Antibody Fv design against a DUF3168 domain-containing protein

The surface this antibody covers on the DUF3168 domain-containing protein is a stretch of strands and adjoining loops, with a helix at one edge. It mixes exposed hydrophobic side chains with charged ones. All structures and changes in binding described here come from a model that assesses predicted interfaces, and none is measured.

Target sequence: MIDFLALAERMEEKGCGKCAKDIFVDTLPSDSSTGTVLRSSISGDKIDYELPGFMKATFRLIVRAANHAVGQEMLQKATDSLYIEQPTVVGNMNVRICRPITSPMVFPLSNGNLREFSVNMRIIYDEISSEEENNSISTTKIKRRKNGK

Starting Fv: VH: DVQLQESGPSLVKPSQTLSLTCSVTGDSVADHLWSWIRKFPGNRLEYMGYVYDEGFPYYNPSLKSRISITRDTSKNQYYLDLNSVTTEDTATYYCANLGFEYWGQGTLVTVSA VL: DIVLTQSPATLSVTPGNSVSLSCRASQSVDTQLHWYQQKSHESPRLLIKAASTLASGIPSRFSGSGSGTDFTLSINSVETEDFGMYFCQQSNKLPLTFGGGTKLEIK

The two are predicted to dock like this:
């Protein structure tokens, strides 16, 4: 299962805002809120037969903003923060690939003159067991504060 | 792969309510907004509105308060209700996802006495 | 509402020739202008999103250009499968609106 909280923490580390204030999982606090949302896809995680032992999943990266230029910049920054092409540990995941598979979609909302900017992201990963996590943690990942989220 | 399919009556009498269902597979109606669009005879397309979890639905003002778009996340379906129909509401009705990359096959609804 | 005016209404072309279809908006839609193909008894098919981005699975003979109020869909070397209706649609402001369409037919 995708570790969305760990992805949100990576976005915070890379300057996309603060978790639970600017970066959210699943929903924003209200229909008039701005911010960045990571949202799961109903299609779920699938085992790729070409890469046995790996999950191949899609999730949505969504920015809600009032200003078009600001929203585009926020989405690009969020997309870049999650762009992974080399094996990287993110939370309980060994992420092999994470990148956009669509160009940005923009949709005007009726509430508050807001616009919603979104991309679909592809993620390919395997899950870290407790044993693997202890044995393979990089120094950088150890410095992350995952408790107290 | 996302698939959408419209269902409902093909014939509705004037003054009645037109009710349609869009069944979605490969994506969740809870995850983003979902739209209804209709095509009149003569190839004129009209955007009817959307349903979305995190705000009020949007309805095209041209439909005045006759339209309601709702969803049932447990069935992964969303619905169109259009009240007080007239023969001018005769059209092919489509459901579509956020980016309009995926459309249902369309259902022709005729409003006739 | 933003009115999208497509021209010409009908365009007759011999396969192998290239064509351009015009869409003009009554006010700026920035780059939030999309193009669809619709053949008889089929649903619309997204061709171009955001003025110039080719949608997934669309042949490279299709291209789009423009911003603001003037937009063009180009088809280089029209094939027999390309005949049908073409619509533009803006997503810059609610309600979303569509153009009246251009019918591409065999000459």
């Amino acid at each position: 299962m995708i570790d969305f909280l760990a992805l949100a923490e990576r976005m915070e580390e890379k300057g996309c805002g603060k978790c639970a204030k600017d970066i959210f999982v699943d929903t924003l606090p209200s229909d008039s809120s701005t911010g960045t949302v990571l949202r799961s896809s109903i299609s779920g995680d699938k085992i790729d037969y070409e890469l046995p032992g790996f999950m191949k999943a899609t999730f949505r990266l969504i920015v809600r903003a009032a200003n078009h230029a600001v929203g585009q910049e926020m989405l690009q920054k969020a997309t870049d923060s999650l762009y992974i092409e080399q094996p990287t540990v993110v939370g309980n995941m060994n992420v092999r690939i994470c990148r956009p598979i669509t160009s940005p979609m923009v949709f005007p909302l009726s509430n508050g003159n807001l616009r919603e900017f979104s991309v679909n992201m592809r993620i390919i990963y395997d899950e870290i067991s407790s044993e693997e996590e202890n044995n393979s943690i990089s120094t950088t990942k150890i410095k992350r504060r995952k408790n107290g989220k | 792969d996302v698939q959408l399919q419209e269902s409902g009556p093909s014939l509705v009498k004037p003054s009645q309510t037109l009710s349609l269902t869009c069944s979605v597979t490969g994506d969740s109606v809870a995850d983003h907004l979902w739209s209804w669009i209709r095509k009149f005879p003569g190839n004129r397309l009209e955007y009817m509105g959307y349903v979305y979890d995190e705000g009020f639905p949007y309805y095209n003002p041209s439909l005045k308060s006759r339209i309601s778009i709702t969803r049932d996340t447990s069935k992964n379906q969303y619905y169109l209700d259009l009240n007080s129909v007239t023969t001018e509401d005769t059209a092919t009705y489509y459901c579509a996802n956020l980016g309009f990359e995926y459309w249902g096959q369309g259902t022709l609804v005729t409003v006739s006495a | 509402d933003i009115v999208l005016t497509q021209s010409p209404a009908t365009l007759s072309v011999t396969p192998g020739n290239s064509v351009s279809l015009s869409c003009r908006a009554s006010q700026s839609v920035d780059t939030q202008l999309h193009w669809y193909q619709q053949k008889s008894h089929e649903s619309p098919r997204l061709l171009i999103k955001a003025a110039s981005t080719l949608a997934s699975g669309i042949p490279s003979r299709f291209s789009g250009s423009g911003s603001g109020t003037d937009f063009t869909l180009s088809i280089n070397s029209v094939e027999t499968e390309d005949f049908g209706m073409y619509f533009c649609q803006q997503s810059n402001k609610l309600p979303l609106t569509f153009g009246g369409g251009t019918k591409l037919e065999i000459k």

HC and LC mark the antibody's heavy and light chains, each numbered sequentially, and residues without either label belong to the target. Each round is compared with the parent, the best design up to that point.

Round 1 combines HC D31L with LC L94N and is predicted to diminish binding sharply. In the parent, HC D31 in CDR-H1 forms a salt bridge with R60 and a backbone hydrogen bond with R39, while LC L94 in CDR-L3 rests on P108, L109 and S110. The variant cannot be placed reliably, so either the lost charge or the lost hydrophobic side chain could be responsible.

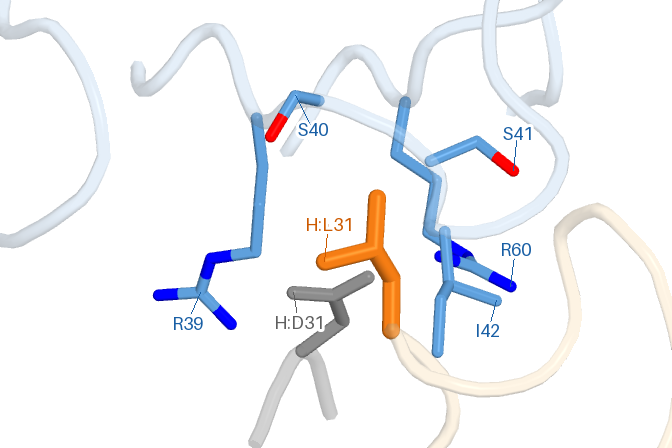
HC D31L overlaid on the parent's pose near R39 and R60, with the old side chain gray, the new one orange and target residues blue. These views use one predicted model apiece and draw its polar contacts as dashes; a bond that most other predictions lack is treated as absent in the text.

Round 2 makes HC H32W, HC Y50W, LC Q32F and LC L96I, and is predicted to bind far worse. The parent uses HC H32 to hydrogen bond with R60, HC Y50 to contact F107 and S110, LC Q32 to meet H68 and V106, and LC L96 to cover F107 and P108. Three larger aromatics may crowd this interface, but no dependable pose emerges to show it.

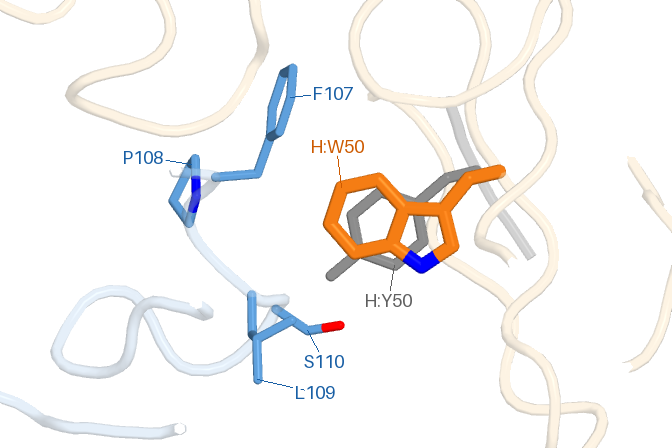
HC Y50W beside target residues F107 through S110.

In round 3, LC N92E is predicted to boost binding. The asparagine in CDR-L3 already hydrogen bonds with R115. Glutamate keeps the backbone bond, adds a salt bridge to that arginine and reaches H68 with a hydrogen bond, so its charge and length both seem useful. Elsewhere, HC D53 gains a salt bridge with R39 and HC D27 loses one with R60. This variant becomes the parent.

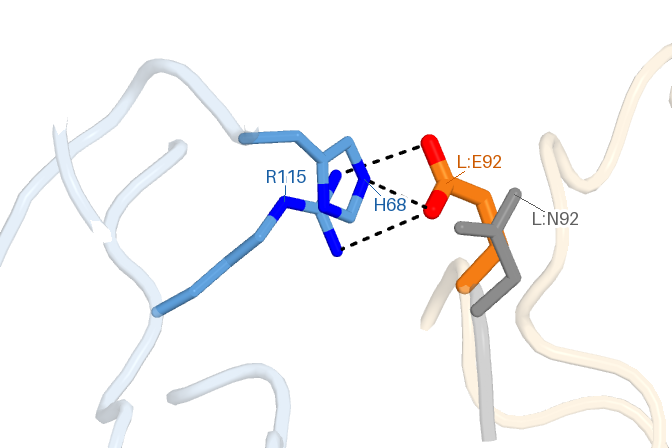
LC N92E with target H68 and R115.

Round 4 brings HC L33M, HC P57A, LC K49A and LC S91D, with much worse predicted binding. In the parent, HC L33 lies against F107, LC K49 hydrogen bonds with S103, and the other two only graze the target. The modelled placement is too uncertain to single out a cause.

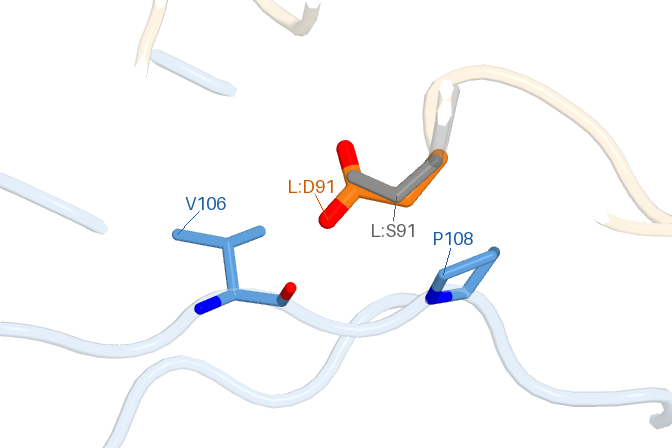
LC S91D overlaid on the parent's pose near V106 and P108.

LC D30Y, in round 5, leaves predicted binding about level. The aspartate in CDR-L1 sits against H68, whereas tyrosine merely brushes it. The larger ring finds no new partner, and the parent stays.

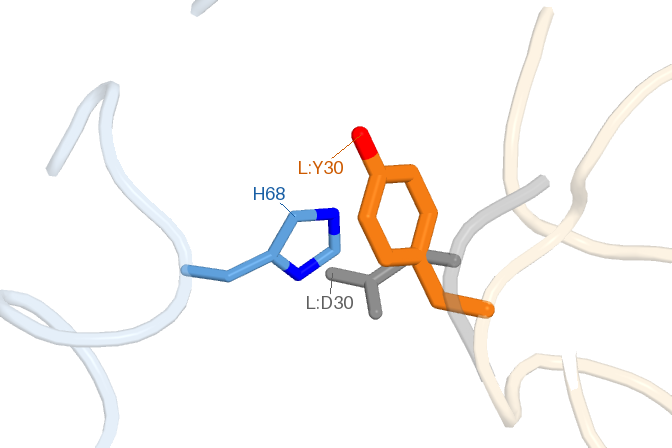
LC D30Y beside target H68.

Round 6 pairs HC F56H with HC L98E and is predicted to bind better. Histidine turns a marginal CDR-H2 contact into a hydrogen bond with target D31. In CDR-H3, glutamate preserves the leucine's packing against M105 and F107 and adds a salt bridge with R60, though it also approaches the like-charged E116. Either new polar contact could explain the gain, and both changes carry forward.

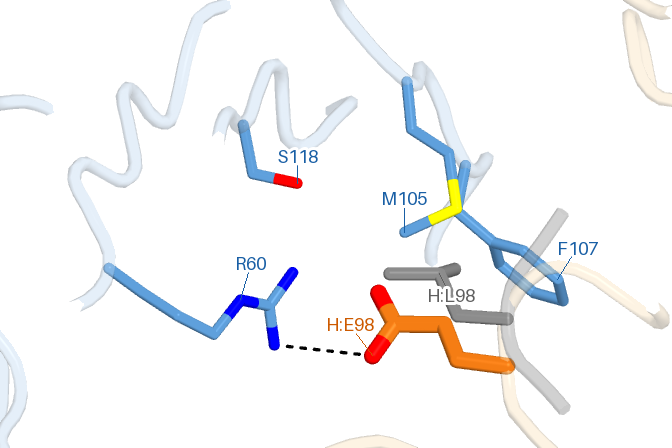
HC L98E among target R60, M105 and F107.

Round 7 tries HC H32G, HC D53Y, HC H56F and LC Q32E, which together are predicted to diminish binding. Glycine gives up the hydrogen bond to R60, and phenylalanine the one to target D31. Tyrosine trades the R39 salt bridge for packing there and a hydrogen bond with R64, while LC E32 keeps the glutamine's contacts. New interactions with R64 apparently fail to offset the losses.

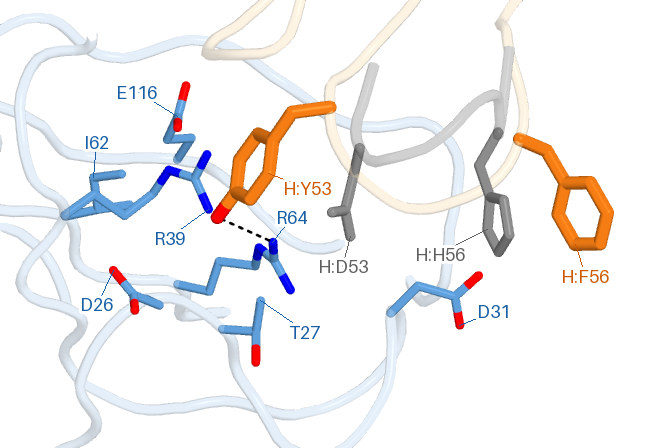
HC D53Y and HC H56F near target D31, R39 and R64.

With HC Y52E in round 8, the design is predicted to bind worse. The CDR-H2 tyrosine lies against L109 and E116 and hydrogen bonds with the latter. Glutamate holds no lasting contact, and the pose shifts. It probably suits this spot poorly because it removes the ring and brings a negative charge toward another acid.

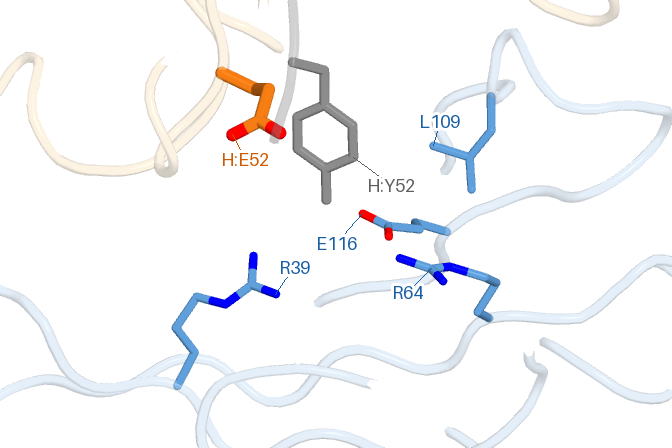
HC Y52E with target R39, L109 and E116.

Round 9, HC E98D, makes little difference to predicted binding. Aspartate retains the R60 salt bridge and the M105 contact. It loses F107 but no longer crowds E116, effects that may cancel. The parent keeps glutamate.

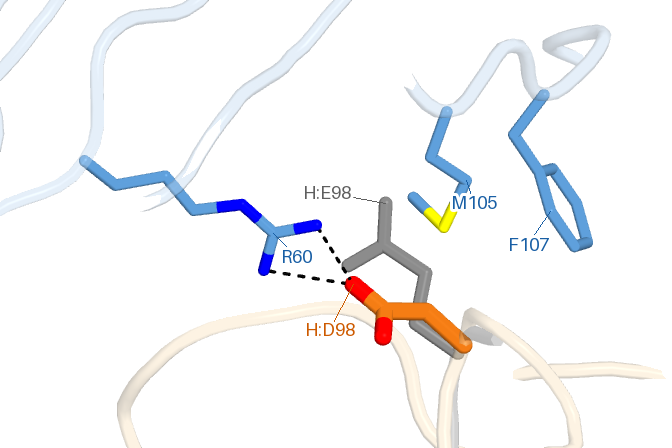
HC E98D near target R60, M105 and F107.

In round 10, LC K49S is predicted to bind about as well as the parent. This framework lysine now only skims S103, and serine makes no stable contact, so there seems little to lose. The change is not kept.

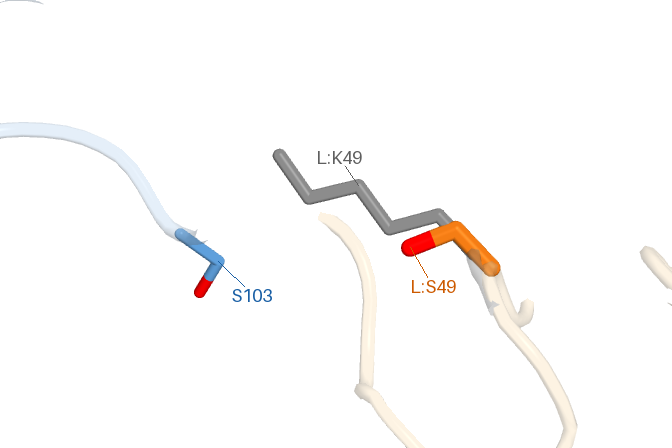
LC K49S beside target S103.

Round 11 joins HC L33S and LC L94Y and is predicted to diminish binding greatly. The two leucines cover F107 and the P108 to S110 segment, respectively. Shrinking one and enlarging the other may spoil that fit, although the variant yields no trustworthy pose to examine.

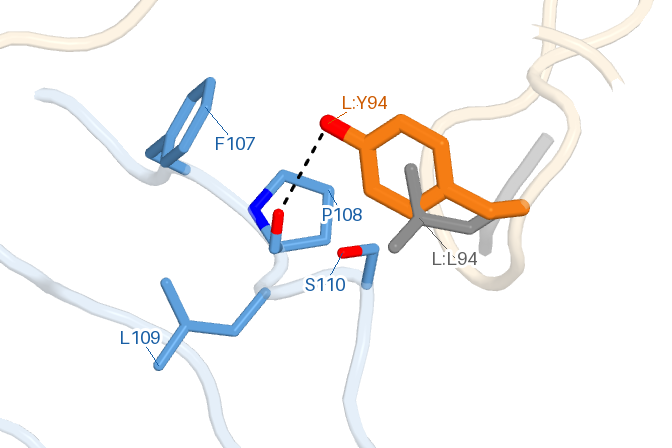
LC L94Y beside target residues F107 through S110.

Round 12 introduces HC S28F, HC D31F, LC Q32W and LC E92R, and is predicted to bind much worse. The aromatics all find partners: HC F28 meets S41 and I42, HC F31 meets R39, and LC W32 meets H68 and V106. LC R92, however, loses the H68 contacts and replaces the R115 salt bridge with two neighboring positive charges. That reversal is a likely contributor, though it is not tested alone.

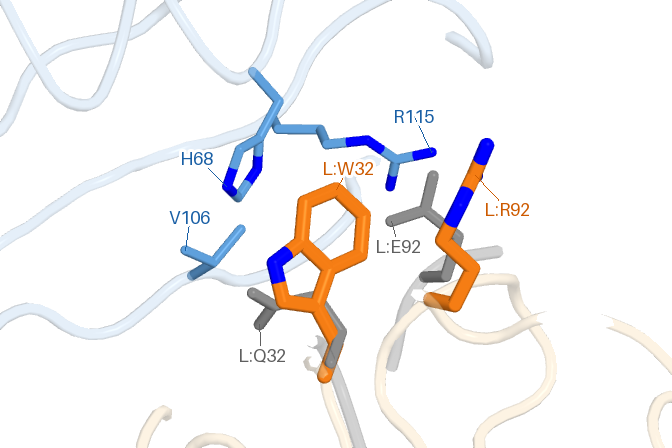
LC Q32W and LC E92R with target H68, V106 and R115.

HC S28I, in round 13, is predicted to boost binding. Both serine and isoleucine in CDR-H1 touch I42, and the larger nonpolar side chain plausibly matches it better. At R39, a hydrogen bond from HC Y52 also replaces the salt bridge from HC D53, so the gain may not be purely local. Isoleucine enters the parent.

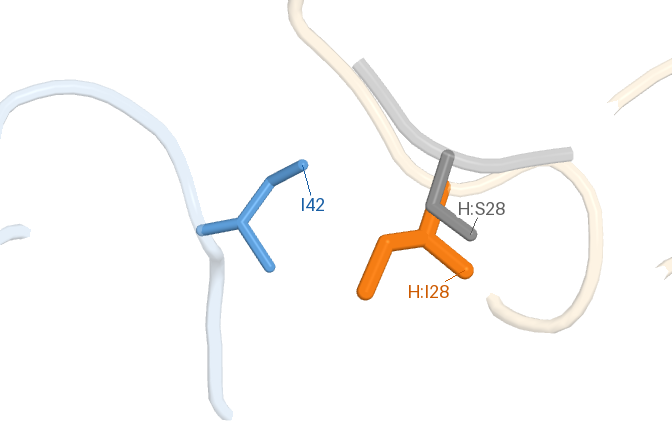
HC S28I beside target I42.

Round 14 makes HC I28S, HC L33R, LC Q32E and LC S91R, and is predicted to bind better. Arginine in CDR-H1 keeps the leucine's contact with F107 and adds a salt bridge to E116. The restored serine leaves I42, LC E32 keeps V106 but not H68, and LC R91 just grazes P108. As the pose shifts, HC D31 gains hydrogen bonds with S41 and the I42 backbone, while HC Y50 loses its bonds to S110. All four changes carry forward, with the credit unresolved.

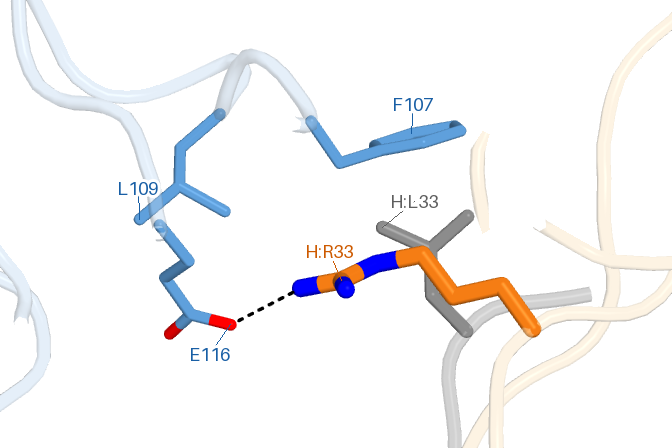
HC L33R with target F107, L109 and E116.

Round 15 combines HC A30F, HC Y52N, LC E32R and LC E92Y, and predicted binding falls steeply. Phenylalanine touches I42 as alanine does, but asparagine loses the tyrosine's hydrogen bond to R39. LC Y92 gives up the R115 salt bridge, and LC R32, despite bonding with H68, puts a positive charge beside R115. The pose moves, and the poorer charge pairing probably contributes to the decline.

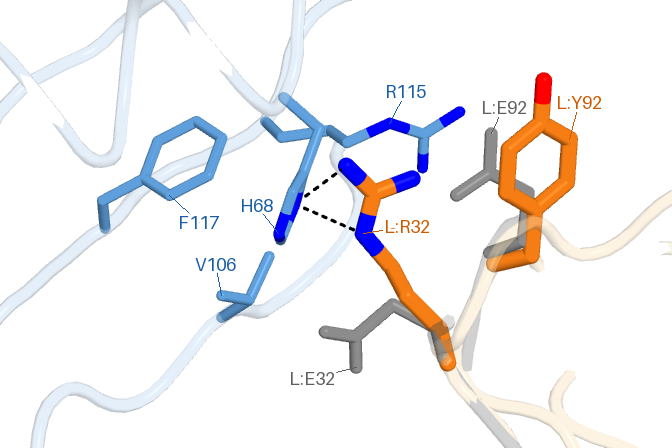
LC E32R and LC E92Y near target H68, V106 and R115.

In round 16, HC R33H is predicted to bind far worse. Histidine still contacts F107, but the E116 salt bridge disappears, and a new hydrogen bond from HC Y52 to E116 does not compensate. This single change suggests that arginine's reach and charge matter greatly in this pose.

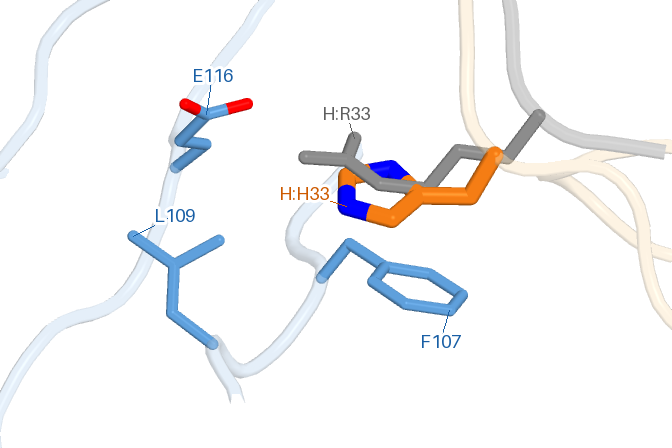
HC R33H with target F107, L109 and E116.

The best design comes from round 14. It has a confidently modelled interface and is predicted to bind far better than the start, carrying HC L33R, F56H and L98E with LC Q32E, S91R and N92E.

Final Fv: VH: DVQLQESGPSLVKPSQTLSLTCSVTGDSVADHRWSWIRKFPGNRLEYMGYVYDEGHPYYNPSLKSRISITRDTSKNQYYLDLNSVTTEDTATYYCANEGFEYWGQGTLVTVSA VL: DIVLTQSPATLSVTPGNSVSLSCRASQSVDTELHWYQQKSHESPRLLIKAASTLASGIPSRFSGSGSGTDFTLSINSVETEDFGMYFCQQREKLPLTFGGGTKLEIK

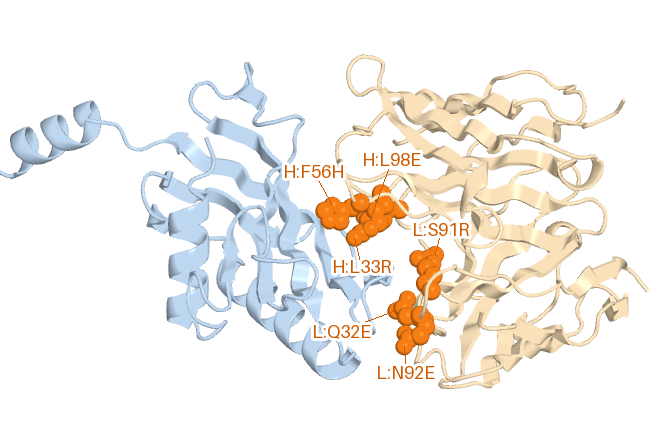
The final complex, with the target pale blue, the binder pale orange and side chains that differ from the start as orange spheres.

The predictions favor a binder that covers F107 and P108 while pairing with the charges around them. The clearest single-change evidence supports arginine at HC 33, spanning F107 and E116, glutamate at LC 92, facing R115 and H68, and tyrosine at HC 52. Either acid serves at HC 98 opposite R60. With less direct support, they favor histidines at HC 32 and HC 56 for R60 and target D31, aspartate at HC 53 for R39, and keeping HC Y50, LC L94 and LC L96 over F107 through S110. LC 30 and LC 49 tolerate the substitutions tried. The patterns to avoid are positive charge beside R115, an acid at HC 52, and several bulky aromatics introduced at once in place of polar contacts.